# Reading mutations in a minibinder against FliW

The target is the flagellar assembly protein FliW from Sporomusaceae.

Target sequence: MKIQSTRFGELNVSEDDVIYFSKGLPGFAEEQRFALLPQGEESPFFFLQSTQDPNLTFLLVDPFSFFKEYHFEIDDKLVVQLGLSSEQPPMALCIVNVPQGKTQDMTANLSAPIIINRFARLGRQVVLTDTSYSLRQRLYLSKEEGGQ

Starting binder sequence: GLKEFLRRHPPGSVVRVEATQDRRGNAIVRIRLKDGRIEELRYRRITKAQVFFVVMALDLLYGPVTVEVTFQ

In silico complex, binder last:
């Protein structure tokens, strides 16, 4: 299918890459269909592009690539709602925020991951209530010795 | 470093980003500018995820640009 994106222009996306969000996403409850687009091979970054709104693109990150101790439990109601199983395991991605356009200051919302069943093409954002994970966890630890 | 590069180069000035990393975690991010210059960002002992962080930061500000990442 062809979709429009302010960031990417016209995209040809497989229906297999379109994820349905019955509750939408934060602030966009009526936006239910998003194309999941990897940034590149082996990249922990993804874009989640609305199929209807060209201006609506979320940047997502695989939190486990940055935080090895990140963990949470998915409640039984959500397991049923998303059709998760040992044959259809969950994928967890976190929304990335770029404060004031400063790309070096990117943060991830670790307290509200998006849970995706890639096989059933169902997704939902959940709020973790039993953890102290940050809404704005920095991805780059502000270490100048990491660059020139 | 990354912050200084971003300060010096306006949107639209980058055409290609190539990153390589060796097994010790040493990485070079080569950035090709529209005017033909090549600038390098060098990092020692960073994770694979941190290499992608730098590449993503560049892609967001200057992109879409051509990106290549290679791990040895």
């Amino acid at each position: 299918m062809k979709i429009q994106s302010t960031r990417f222009g016209e995209l040809n996306v497989s229906e297999d890459d379109v994820i349905y969000f019955s509750k939408g996403l934060p602030g966009f409850a009526e936006e239910q269909r998003f194309a999941l687009l990897p940034q590149g091979e082996e990249s922990p970054f993804f874009f989640l592009q609305s199929t209807q709104d060209p201006n609506l693109t979320f940047l997502l990150v695989d939190p486990f690539s940055f935080f090895k101790e990140y963990h949470f439990e998915i409640d039984d109601k959500l397991v049923v709602q998303l059709g998760l199983s040992s044959e259809q395991p969950p994928m967890a991605l976190c929304i990335v925020n770029v404060p004031q356009g400063k790309t070096q200051d990117m943060t991830a919302n670790l307290s509200a991951p998006i849970i995706i069943n890639r096989f059933a093409r169902l997704g939902r954002q959940v709020v973790l209530t039993d953890t102290s994970y940050s809404l704005r966890q920095r991805l780059y630890l502000s270490k100048e010795e990491g660059g020139q | 470093g990354l912050k200084e590069f971003l300060r010096r180069h306006p949107p639209g000035s980058v055409v290609r980003v190539e990153a390589t990393q060796d097994r010790r975690g040493n990485a070079i991010v080569r950035i090709r500018l529209k005017d033909g210059r090549i600038e390098e960002l060098r990092y020692r002992r960073i994770t694979k995820a941190q290499v992608f962080f730098v590449v993503m930061a560049l892609d967001l500000l200057y992109g879409p640009v051509t990106v290549e990442v290679t791990f040895q």

Every structure and effect on binding described here is computed rather than measured.

## p.Lys3Ala

Problem: Suppose p.Lys3Ala is introduced into the starting binder's first helix. What happens to its predicted binding?

Solution: It likely improves. Lysine and alanine both only graze target Gln104, while binder Leu60 gains contact with target Met106. Removing a long, charged side chain may let the binder settle more closely. This variant becomes the baseline, the best design so far, on which further mutations are made.

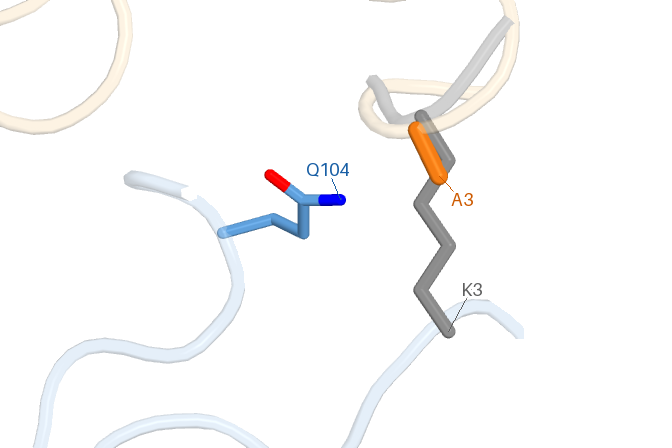
p.Lys3Ala beside target Gln104, with the old side chain gray, the new one orange and target residues blue. Each close-up shows one of several predicted models, with close polar atoms joined by dashes; the text counts only contacts that most of the models share.

## p.Ile46Asn

Problem: Does p.Ile46Asn, in a binder loop, help or harm predicted binding?

Solution: It harms it greatly. Isoleucine has no consistent target contact, whereas asparagine brushes target Lys143 and the binder shifts position. The contacts explain little, though isoleucine may support the loop's shape.

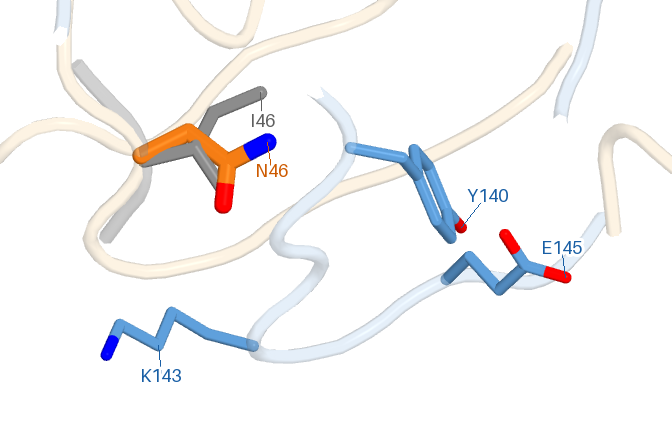
p.Ile46Asn with target Tyr140, Lys143 and Glu145.

## p.Phe52Asn

Problem: What is the predicted binding outcome of p.Phe52Asn, in the second helix?

Solution: A large reduction. Phenylalanine lies against target Glu42, Ser43, Pro44 and Phe45, but asparagine keeps only Pro44. The binder moves, and its Lys48 loses a salt bridge to target Glu42. New hydrogen bonds from binder Asp59 to target Arg7 and Gln39 apparently cannot replace the ring's broad contact.

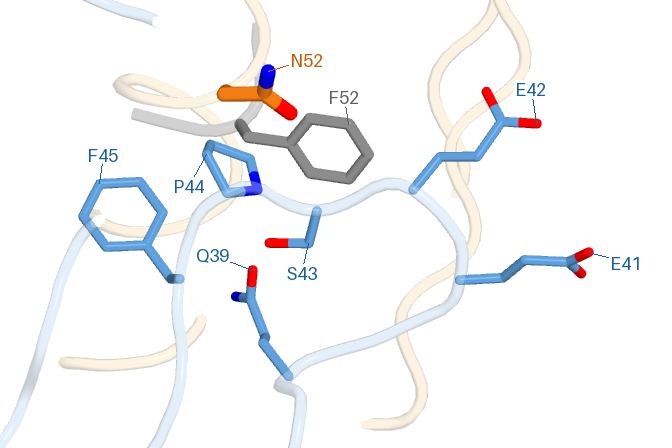
p.Phe52Asn with target Glu42, Ser43, Pro44 and Phe45.

## p.Ala3Ile

Problem: Is the p.Ala3Ile variant expected to bind more strongly or more weakly than the baseline?

Solution: More weakly, even though isoleucine rests against target Gln104, which alanine only skims. Alanine outperforms both lysine and isoleucine, suggesting that this first-helix position suits a small side chain.

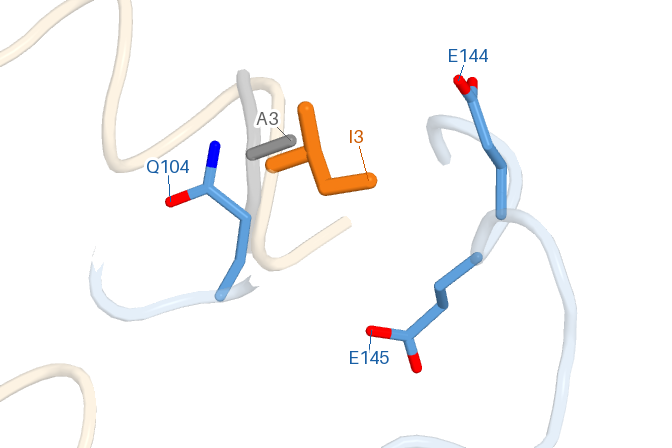
p.Ala3Ile with target Gln104, Glu144 and Glu145.

## p.Ala57Tyr

Problem: How would you describe the predicted impact of p.Ala57Tyr, in the second helix?

Solution: Strongly negative, most likely. Alanine nestles against target Thr103 and hydrogen-bonds to it through the binder's backbone. With tyrosine, no reliable bound arrangement emerges, perhaps because the ring cannot fit.

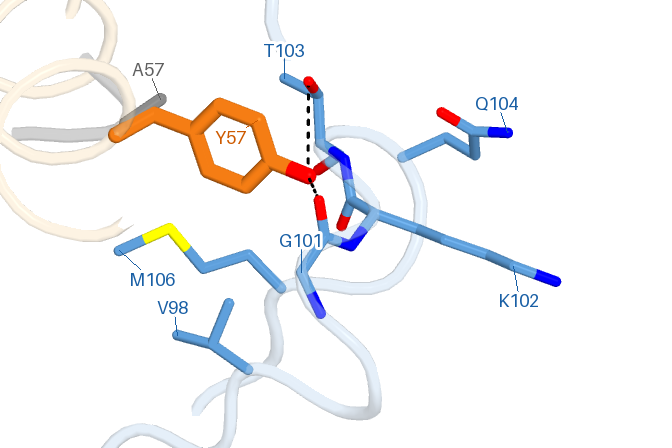
p.Ala57Tyr with target Thr103, Gln104 and Met106.

## p.Leu60Asp

Problem: Suppose the second helix carries p.Leu60Asp. What happens to predicted binding?

Solution: It probably weakens sharply. Leucine sits against target Leu59, Thr103 and Met106, while the aspartate variant cannot be placed with confidence. Burying a charge on this largely hydrophobic patch is likely costly.

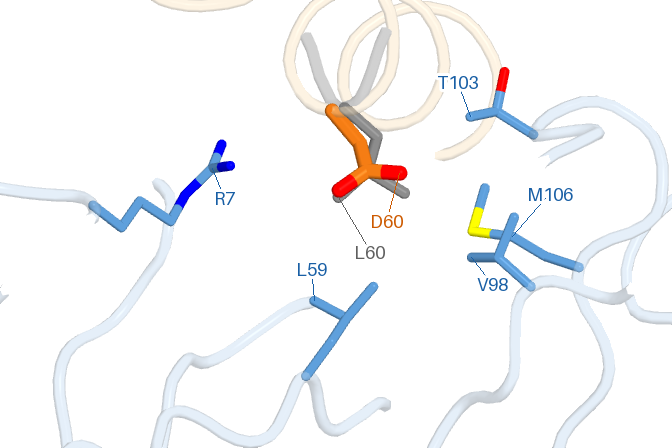
p.Leu60Asp, overlaid on the baseline's pose, with target Leu59, Thr103 and Met106.

## p.Ala49Lys

Problem: Does p.Ala49Lys, early in the second helix, help or harm predicted binding?

Solution: It harms it severely. Alanine tucks against Ser65 and Phe66 in a target helix, and with lysine the binder's placement becomes uncertain. A long, charged side chain probably lacks room here.

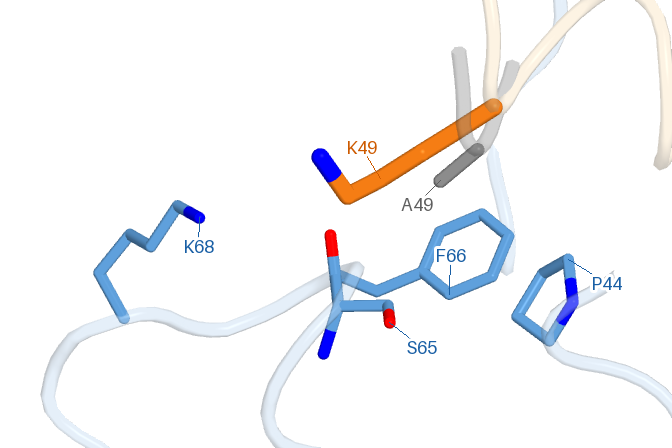
p.Ala49Lys with target Pro44, Ser65, Phe66 and Lys68.

## p.Phe52Ser

Problem: What is the predicted binding outcome of p.Phe52Ser?

Solution: A steep reduction. Of the target stretch from Glu42 to Phe45, serine retains only Pro44, and the binder shifts. As with asparagine, a smaller polar residue seems unable to cover the surface that the ring does.

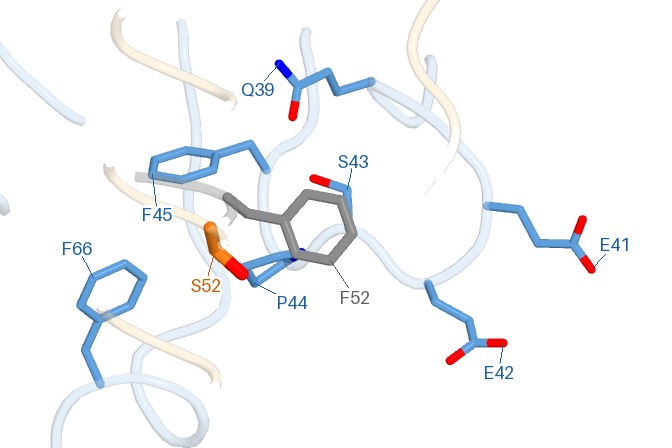
p.Phe52Ser with target Glu42, Ser43, Pro44 and Phe45.

## p.Arg42Ala

Problem: With p.Arg42Ala in its third strand, is the binder expected to bind more strongly or more weakly than the baseline?

Solution: Neither; it is predicted to bind about equally. Arginine's glancing contact with target Glu145 gives way to a hydrogen bond between the backbones of alanine and target Gly146, and binder Tyr43 meets target Leu141. These contacts near the target's tail seem to bring no net gain, and the baseline keeps arginine.

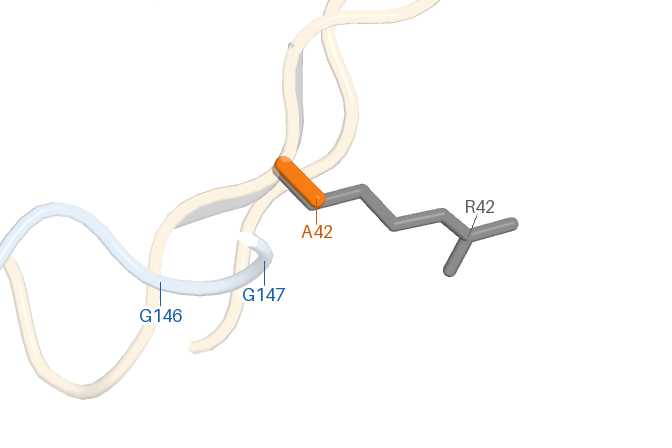
p.Arg42Ala with target Gly146 and Gly147.

## p.Ala57Asn

Problem: How would you describe the predicted impact of p.Ala57Asn?

Solution: Very negative, most likely. Alanine contacts only target Thr103, while asparagine touches and hydrogen-bonds to both Thr103 and Gln104, the latter at its backbone. However, binder Leu60 loses target Met106, so the extra bulk may disturb neighboring packing.

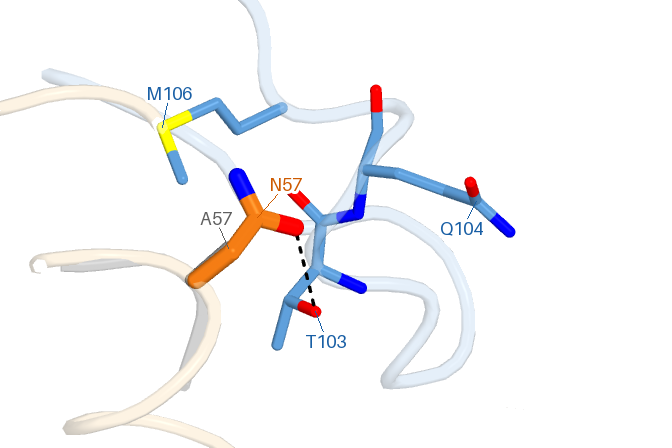
p.Ala57Asn with target Thr103, Gln104 and Met106.

## p.Ala57Met

Problem: Suppose p.Ala57Met is introduced. What happens to predicted binding?

Solution: It probably weakens greatly. Methionine reaches beyond target Thr103 to Gln104 and Met106, but lacks alanine's backbone hydrogen bond. Binder Phe53 and Val54 gain target Leu141, while binder Phe53 loses target Gln104 and binder Leu60 loses target Thr103. Aromatic, polar and hydrophobic replacements all fare badly at position 57, which points to size as the limit.

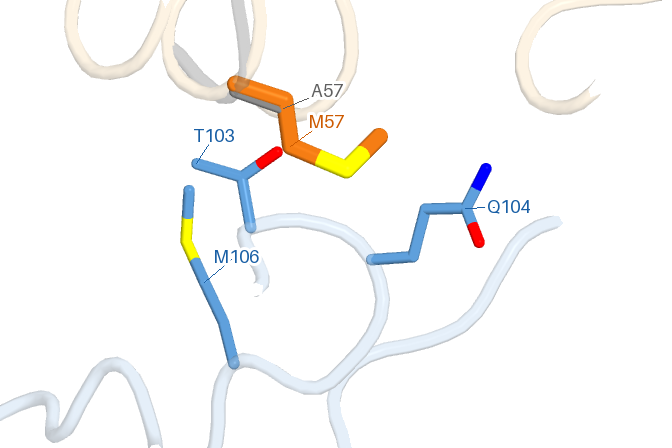
p.Ala57Met with target Thr103, Gln104 and Met106.

## p.Leu6His

Problem: Does p.Leu6His, in the first helix, help or harm predicted binding?

Solution: It harms it. Leucine leans on target Gln104, whereas histidine finds no lasting partner. Despite gains elsewhere, binder Ala57 loses target Thr103 and binder Leu60 loses target Met106. Leucine may help seat the second helix against this target loop.

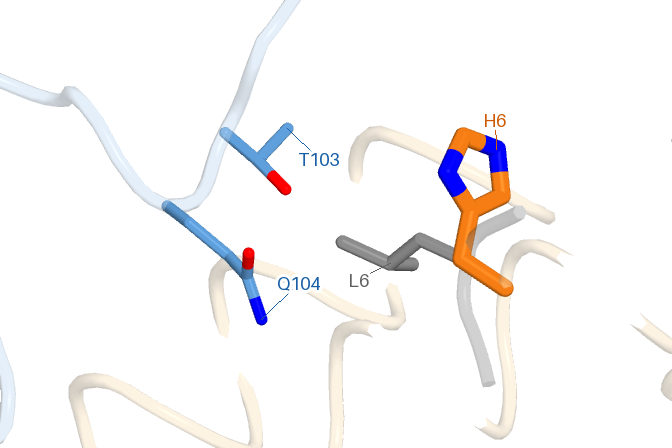
p.Leu6His with target Thr103 and Gln104.

## p.Phe71Trp

Problem: What is the predicted binding outcome of p.Phe71Trp, in the fourth strand?

Solution: No meaningful shift. Either ring makes only slight contact with target Glu42, so the larger one appears to add nothing. Phenylalanine stays.

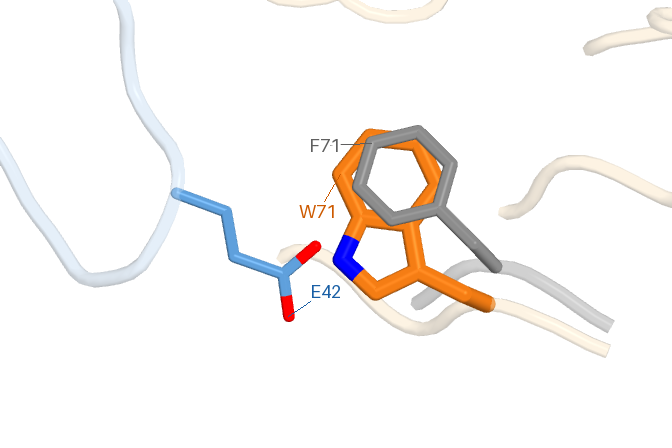
p.Phe71Trp beside target Glu42.

## p.Met56Thr

Problem: Is the p.Met56Thr variant, altered in the second helix, a stronger or weaker predicted binder than the baseline?

Solution: A much weaker one. Methionine reaches target Gln39, Phe45, Phe47, Leu59 and Met106. Threonine keeps Phe45 and hydrogen-bonds to Gln39, but is probably too short and polar to fill this hydrophobic pocket.

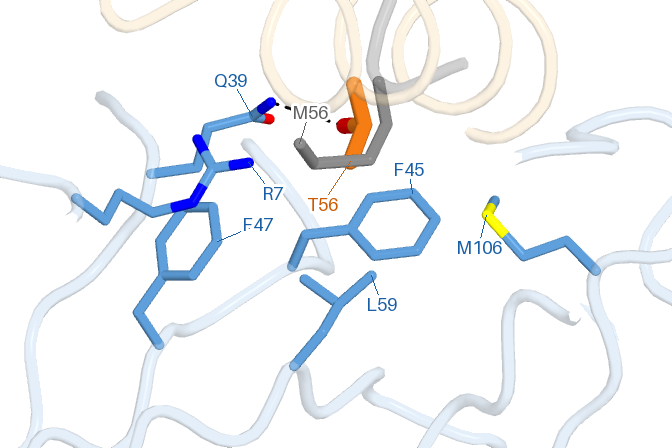
p.Met56Thr with target Gln39, Phe45, Phe47, Leu59 and Met106.

## p.Gly63His

Problem: How would you describe the predicted impact of p.Gly63His, in the loop after the second helix?

Solution: Positive, most likely. Glycine makes no steady contact, while histidine lies against target Arg7 and Phe8 and hydrogen-bonds to the Arg7 backbone. Binder Asp59 also gains a hydrogen bond to target Gln39, and binder Tyr43 meets target Leu141. A polar ring seems suited to extending the interface here, and this variant becomes the baseline.

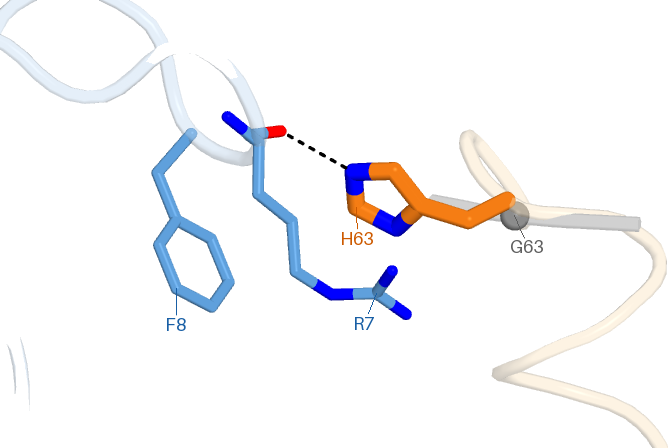
p.Gly63His with target Arg7 and Phe8.

## p.Gln50Leu

Problem: Suppose p.Gln50Leu is introduced into the second helix. What happens to predicted binding?

Solution: It probably falls steeply. Glutamine rests on target Leu141, but the leucine variant yields no trustworthy model of the complex. That contact does not explain the result, since leucine would seem a natural partner for another leucine.

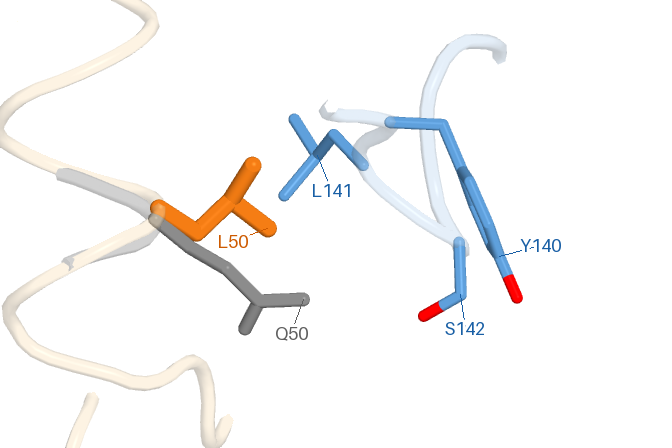
p.Gln50Leu, overlaid on the baseline's pose, with target Tyr140, Leu141 and Ser142.

## The final design

The best design carries p.Lys3Ala and p.Gly63His. It is predicted to bind far better than the starting binder, and its interface is modelled with confidence.

Final binder sequence: GLAEFLRRHPPGSVVRVEATQDRRGNAIVRIRLKDGRIEELRYRRITKAQVFFVVMALDLLYHPVTVEVTFQ

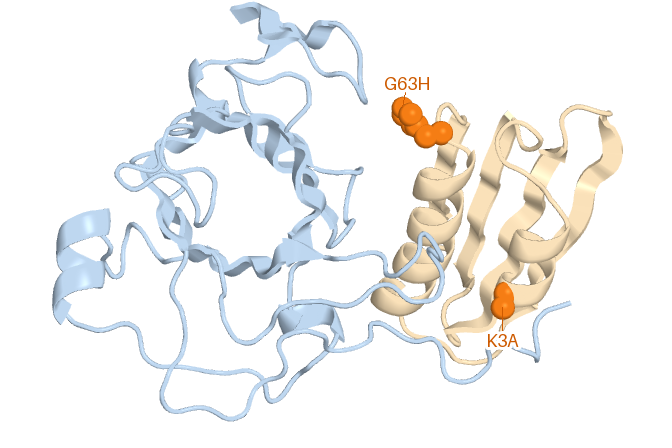
The final complex, with the target pale blue, the binder pale orange and the side chains that differ from the start as orange spheres.

## What FliW wants from a binder

The predictions favor an interface carried by the binder's second helix. They call for an aromatic ring at binder position 52, across target Glu42 to Phe45, and hydrophobic side chains at binder Met56 and Leu60, on the patch around target Leu59 and Met106. Binder Phe53, against target Phe66, Met106 and Tyr140, and binder Lys48, salt-bridged to target Glu42, also look important, though neither is mutated here.

Between these anchors, the predictions favor alanine at binder positions 49 and 57, facing target Phe66 and Thr103 respectively. Around them, they prefer binder Ala3 and Leu6 beside target Gln104, binder Ile46 and Gln50 beside target Leu141, and binder His63 against target Arg7 and Phe8. Binder positions 42 and 71 tolerate the mutations tried.

The changes to avoid, by these predictions, are enlarging the close-fitting alanines and making the hydrophobic anchors polar or charged. An added contact or hydrogen bond appears worthwhile only when the central packing stays intact.